Biochemist: The target is a LysR family transcriptional regulator from an unclassified Pseudomonas, possibly just one domain. Its helices mix greasy and polar side chains, so what can a 76-residue minibinder offer in exchange for the water it displaces?

The target is: MSLSNLAALRFFNVAAQTQSFVKAAQLLNVTHGAVSRQVRLLEQSLGLELFERRNRAIFLNAAGHTLYQATAPLFEQLHRTIDQLKQHVQDGVRVVS

The starting binder is: MSKEEIKRELKKLIKEQRRRAIKEFEKQNNPPYGRMYALALEFFDAILEIAEENPEELLAILEIIVDAKEEEEEEE

Modelled complex:
């Protein structure tokens, strides 16, 4: 649908991997508030919460786990494709336009 | 890898992962996930559309994710 949904899912996936909005923000090179906002917008659009808070950590709830399992393998597989492309930097391959 | 080879590989990968995602939602057998199912399908369809039209743009978006993984070796 839109790039905002793609960005929100990317932020969600990194937050789920790290179990920390702070660590996700560091890896994405954005602010903690930006990650938190994108995750909240995604939750609002779904009408579902995706994380639980326990003390100072976050954990996926059942809905979050389902979404993560459905989307994370795509990001992982695409990551491998990009790594292969970076290693074959010949003929002026255009990684970023 | 040529641009057309990248496009072809990305389309195959996206379609395969879309099919796997549908099976994952079917395994949940859980009716309150209708919006999440719709969002996931829109997610895969949007990625497929970008891969068909501008695969370089998709690679740029995914490189932000790749850069995050590479930085996990970073230590002070």
């Amino acid at each position: 649908m839109s790039l905002s949904n793609l960005a929100a899912l990317r932020f969600f996936n990194v937050a789920a991997q790290t179990q920390s909005f702070v660590k996700a923000a560091q890896l994405l090179n954005v602010t903690h508030g930006a990650v938190s906002r994108q995750v909240r917008l995604l939750e609002q659009s779904l009408g579902l919460e995706l994380f639980e808070r326990r003390n100072r950590a976050i954990f996926l709830n059942a809905a979050g786990h389902t979404l993560y399992q459905a989307t994370a393998p795509l990001f992982e597989q695409l990551h491998r494709t990009i790594d292969q492309l970076k290693q074959h930097v010949q003929d002026g391959v255009r990684v970023v336009s | 890898m040529s641009k057309e080879e990248i496009k072809r590989e990305l389309k195959k990968l996206i379609k395969e992962q879309r099919r796997r995602a549908i099976k994952e939602f079917e395994k949940q057998n859980n009716p309150p996930y209708g919006r999440m199912y719709a969002l996931a399908l829109e997610f895969f369809d949007a990625i497929l559309e970008i891969a068909e039209e501008n695969p370089e743009e998709l690679l740029a978006i995914l490189e932000i994710i790749v850069d995050a993984k590479e930085e996990e070796e970073e230590e002070e």

Structural biologist: Every structure here is computed, as is every verdict on binding; nothing is measured. The starting binder, our first baseline, has no reliable docked position.

Biochemist: Are the binder substitutions F44→I and I50→G, in helix 2, bad news for binding?

Structural biologist: Yes, predicted binding suffers. Neither version docks convincingly, so contacts can't explain it, though glycine generally destabilizes helices.

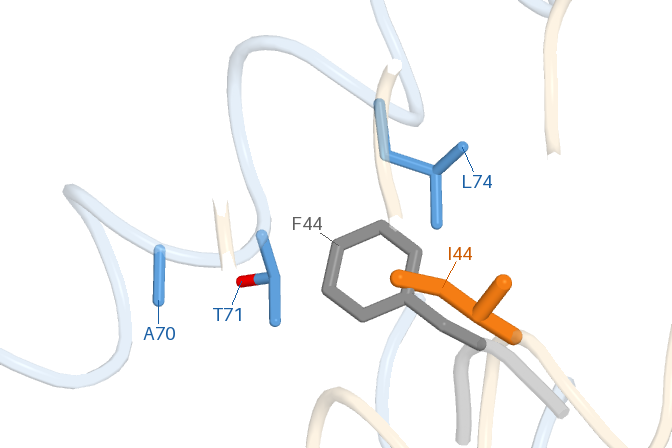
F44→I near target A70, T71 and L74, with the old side chain gray, the new orange and target residues blue. Here and below, any dashes link polar atoms that lie close in one sampled model; some don't hold up in repeat predictions, and the text doesn't count them.

Biochemist: Q28→L in helix 1 with E70→L in a loop would impair recognition. True?

Structural biologist: True, as modelled. Two polar side chains turn greasy, and the binder still finds no definite position.

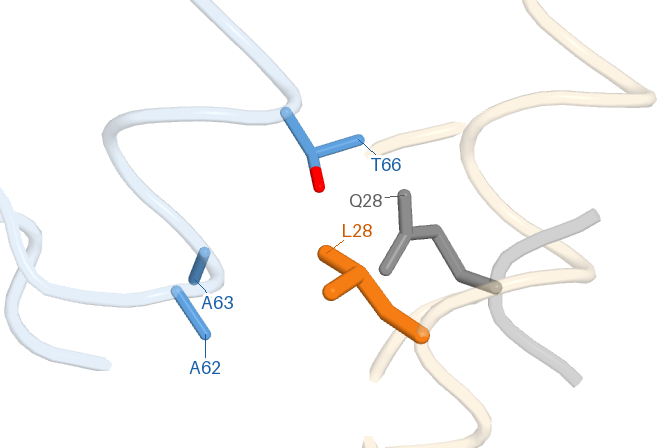
Q28→L near target A62, A63 and T66.

Biochemist: Up, down or flat after I65→D in helix 3?

Structural biologist: Flat, by prediction. There is no established interface for the new charge to disturb.

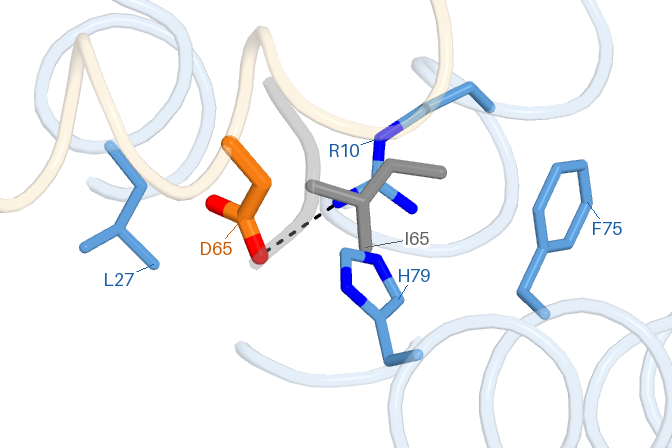
I65→D near target R10, F75 and H79.

Biochemist: Would a mutant with Q17→W in helix 1 and A46→V in helix 2 outcompete the baseline?

Structural biologist: No, it is expected to lose. Both add bulk, but the docking remains too uncertain to say why.

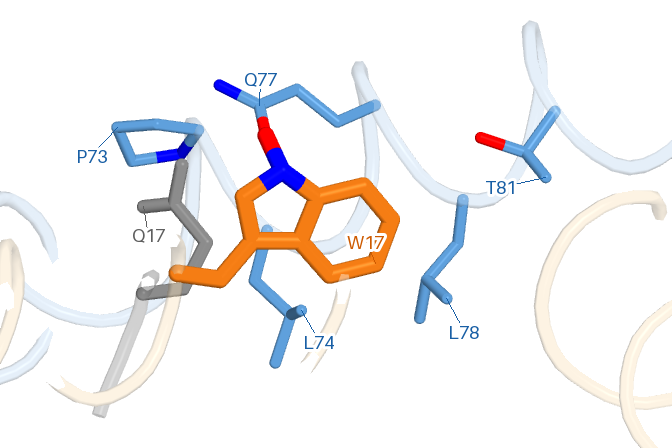
Q17→W near target P73, L74 and Q77.

Biochemist: Could I14→E in helix 1 with E70→D weaken the interaction?

Structural biologist: Yes, that is the prediction. A hydrophobic side chain turns acidic and a loop acid shortens, with no trustworthy contacts to interpret.

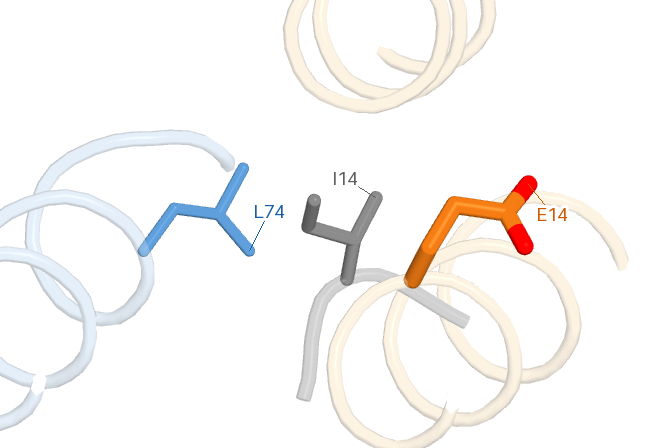
I14→E near target L74.

Biochemist: Do E24→D in helix 1 and E63→K in helix 3 do anything at all?

Structural biologist: Yes, they weaken computed binding. Shortening one acid and reversing another's charge leaves the placement unresolved.

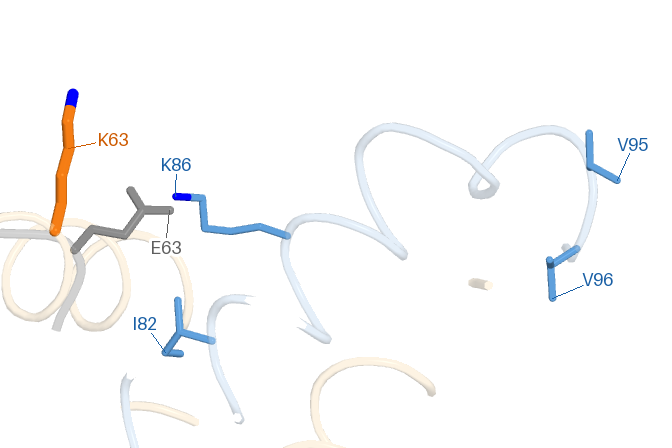
E63→K near target I82, K86, V95 and V96.

Biochemist: Are I47→M in helix 2 and L59→Y in helix 3 bad news?

Structural biologist: No, predicted binding rises, and a credible complex appears. Binder M47 nestles against target L6 and L74, while binder Y59 lies against target I82 and K86, hydrogen-bonding to the lysine. Flexible methionine may fit well between leucines, and tyrosine offers both a ring and a polar tip. They share the credit and enter the baseline.

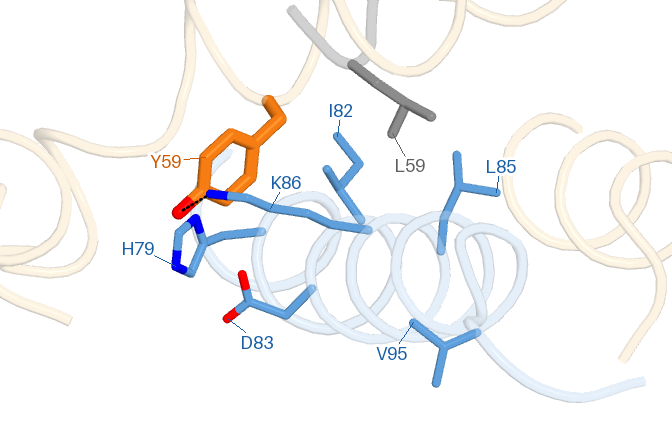
L59→Y near target I82, L85 and K86.

Biochemist: K3→R with K12→E, both in helix 1, would impair recognition. True?

Structural biologist: Not true; modelled recognition improves, and both stay. Neither position touches the target consistently before or after, and binder Y59 loses its hydrogen bond, so contacts don't explain the gain.

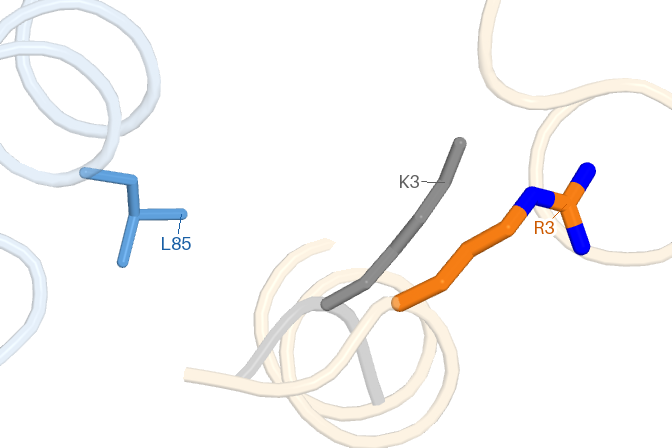
K3→R near target L85.

Biochemist: Up, down or flat after I6→T and Q17→L in helix 1?

Structural biologist: Sharply down in the prediction. In the baseline, binder I6 rests on target L85, and binder Q17 on target P73 and L74. The mutant no longer docks reliably, and either substitution could be responsible.

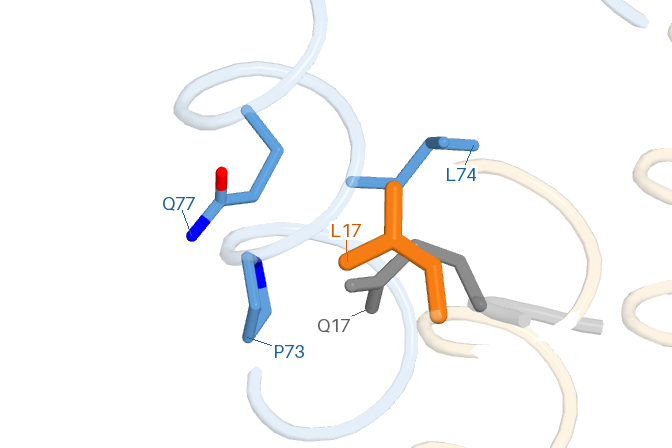
Q17→L near target P73, L74 and Q77.

Biochemist: Would R35→K with A40→V, in helix 2, outcompete the baseline?

Structural biologist: Yes, it is expected to, and both carry forward. Binder K35 leans on target L46 as the arginine did. Binder V40 reaches target A70, where alanine made no lasting contact. It may fill a small gap, though its effect isn't isolated.

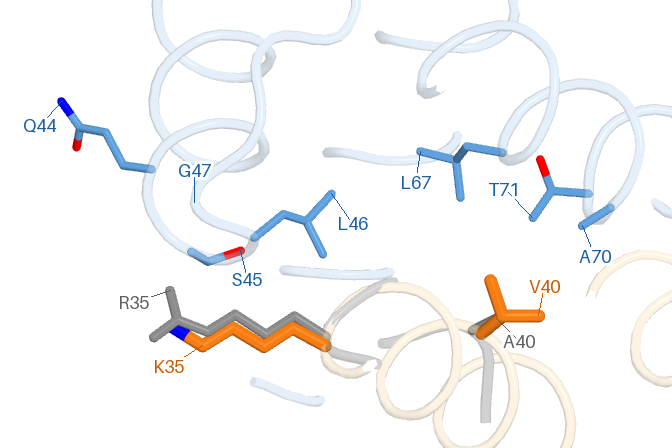
R35→K and A40→V near target L46, L67, A70 and T71.

Biochemist: Could F25→Y in helix 1 with K35→D weaken the interaction?

Structural biologist: Yes, the model suggests so. Binder F25 covers target T66 and A70, whereas tyrosine keeps only T66. Binder D35 still meets target L46, and binder I61 gains target L3. The added hydroxyl may fit poorly, or a short acid may suit leucine less than lysine's long hydrocarbon stem does.

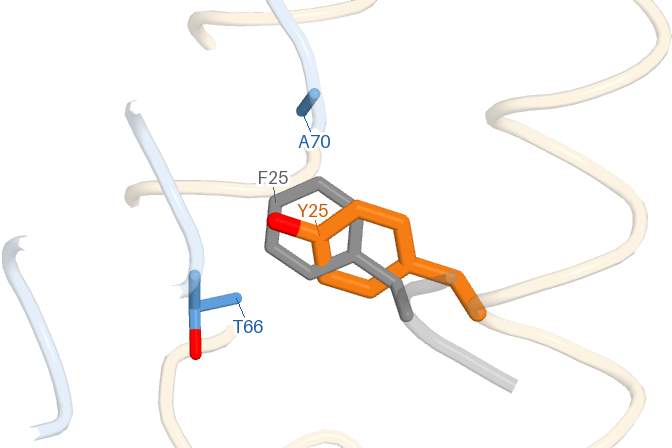
F25→Y near target T66 and A70.

Biochemist: Does I6→T alone do anything?

Structural biologist: Not really; predicted binding holds, and the baseline keeps isoleucine. The smaller threonine retains target L85 but lets go of H88. That casts suspicion on Q17→L for the earlier collapse, although the baseline has since changed.

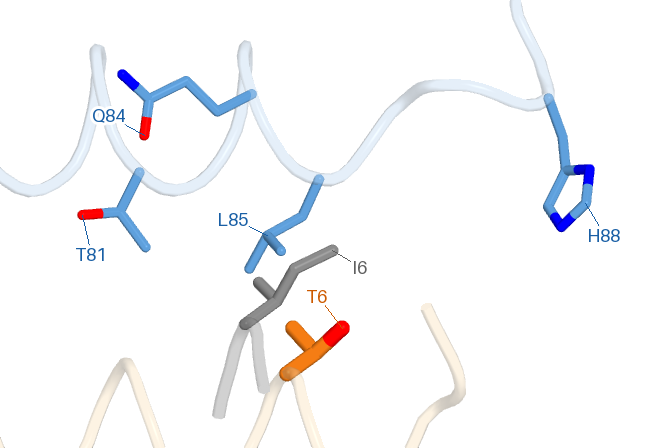
I6→T near target L85 and H88.

Biochemist: Are E24→I in helix 1 and E53→Q in a loop bad news?

Structural biologist: No, computed binding rises, and both are kept. Binder E24 only grazed target T66 and Q69, while isoleucine settles against Q69 and A70, plausibly covering them without burying a charge. Binder position 53 has no persistent contact either way, but may still contribute.

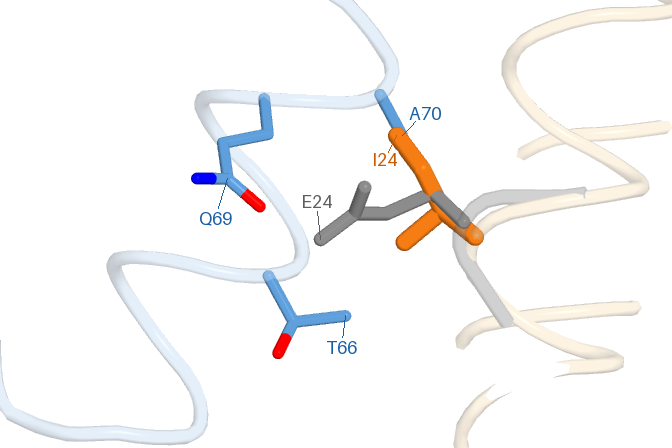
E24→I near target T66, Q69 and A70.

Biochemist: P55→H in helix 3 would impair recognition. True?

Structural biologist: Not true; predicted recognition improves, and histidine joins the baseline. Proline had no stable contact. Binder H55 sits against target L85 and H88 and hydrogen-bonds to the L85 backbone, which proline's side chain cannot do; this probably helps.

Elsewhere, binder R3 gains target H88, binder M47 gains target L78, and binder L13 moves from target L78 to L74. Binder L62 loses target F75, and binder Y59's intermittent hydrogen bond to target K86 drops out.

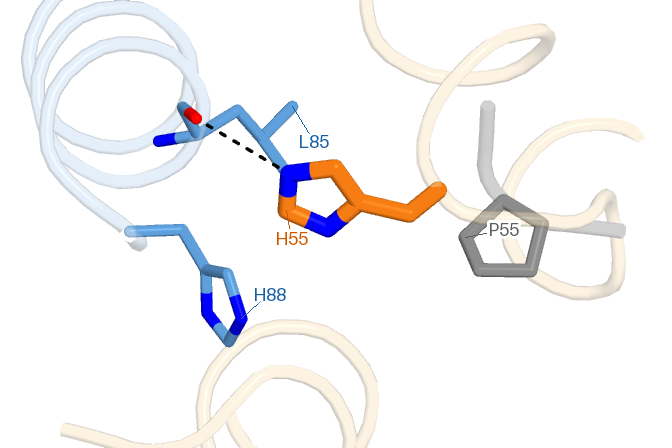
P55→H near target L85 and H88, with the old binder laid onto the new pose.

Biochemist: Up, down or flat after S2→T in the opening loop and F43→V in helix 2?

Structural biologist: Down, as computed. Binder F43 spans target M1, L6, L9, T71, L74 and F75, while valine reaches only N5, L6 and L9. The binder shifts: its L13 and I14 leave target L74, although its V40 gains target T71. Binder position 2 merely brushes the target, first at H88, then at V96. Losing the large ring is the likelier cause.

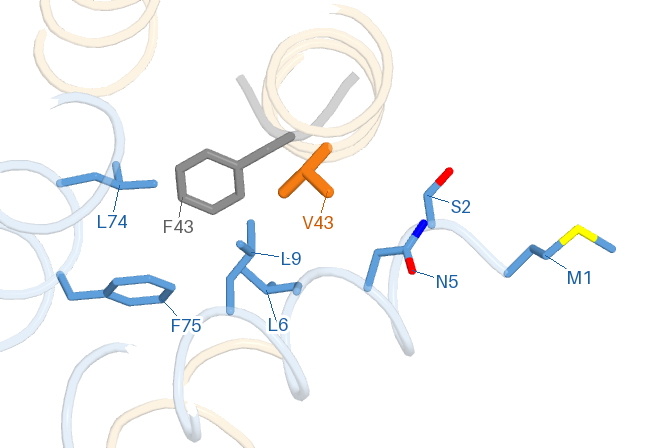
F43→V near target M1, L6, L9, L74 and F75.

Biochemist: Would Q28→L with I65→D outcompete the baseline?

Structural biologist: No, it is predicted to lose. Binder position 28 skims target T66 either way. Binder I65 sits against target L3 and L6, but aspartate abandons them and just grazes target K86. The binder moves, its R3 losing target H88 and its M1 gaining target L85. A charge probably suits those leucines poorly, a cost that would be hidden when there was no definite interface. Still, Q28→L was in an earlier losing pair too.

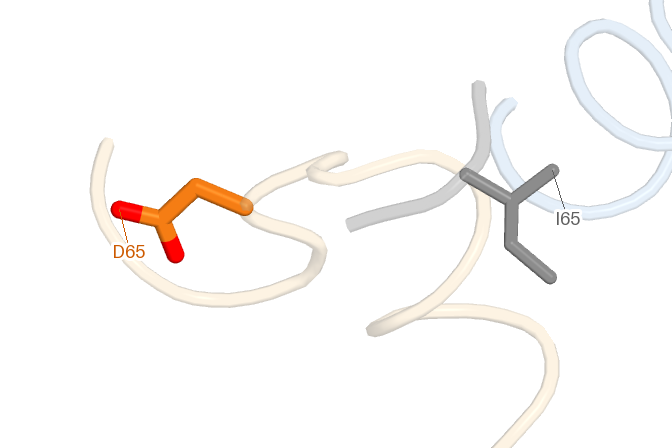
I65→D, with the old binder laid onto the new pose and no target residue close enough to draw.

Biochemist: Could the loop substitutions S2→T and E70→D weaken the interaction?

Structural biologist: Unlikely; modelled binding stays similar, so the baseline stands. Binder position 2 still brushes target H88 and binder position 70 has no regular partner, though binder A68 gains target F11. This supports, without proving, F43→V as the cause of its pair's loss.

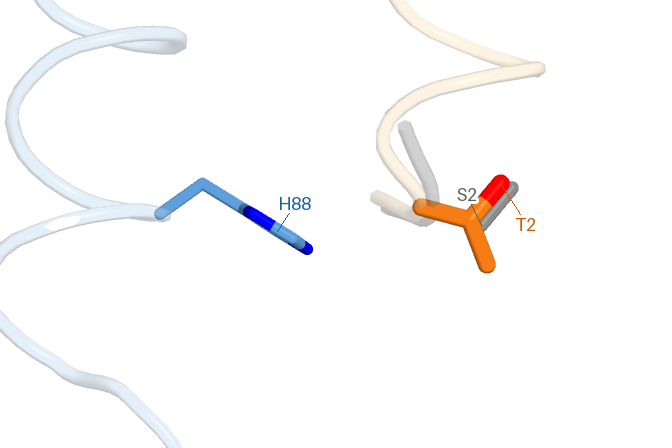
S2→T near target H88.

Biochemist: Which design is best overall?

Structural biologist: The one carrying K3→R, K12→E, E24→I, R35→K, A40→V, I47→M, E53→Q, P55→H and L59→Y. It docks confidently and is predicted to bind far better than the start.

Its sequence is: MSREEIKRELKELIKEQRRRAIKIFEKQNNPPYGKMYALVLEFFDAMLEIAEQNHEELYAILEIIVDAKEEEEEEE

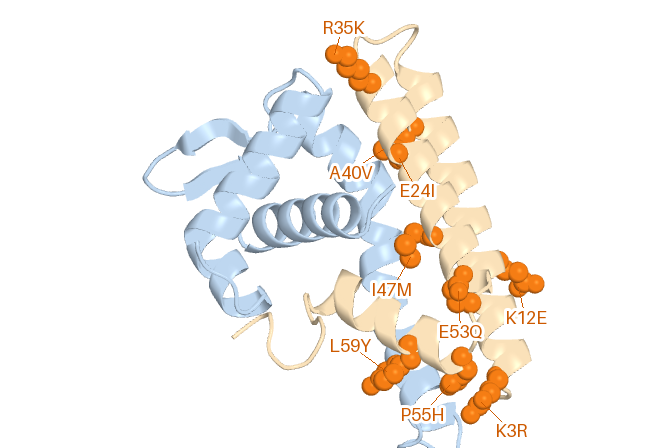
The whole final complex, with the target pale blue, the binder pale orange and side chains that differ from the start as orange spheres.

Biochemist: So what does this target want?

Structural biologist: The predictions favor broad hydrophobic coverage with polar groups at the edges. Centrally, the binder's large aromatic F43 and flexible M47 meet the patch around target L6, L74, F75 and L78, with binder L13, I14, Q17 and F44 also gathered on target L74. Binder L62, I65 and V66 extend the nonpolar cover to target L3, L78 and I82.

At one end, nonpolar binder I24, F25 and V40 cover target T66, Q69 and A70, and binder Y33 hydrogen-bonds to the backbone of target A63. At the other, rings with polar groups are favored: binder H55 at target L85 and H88, and binder Y59 at target I82 and K86.

The predictions argue against shrinking binder F43, placing acids at binder 35 or 65, adding a hydroxyl to binder F25, or replacing binder Q17 with leucine or tryptophan. Each of those warnings comes from paired substitutions, so the individual blame remains an inference.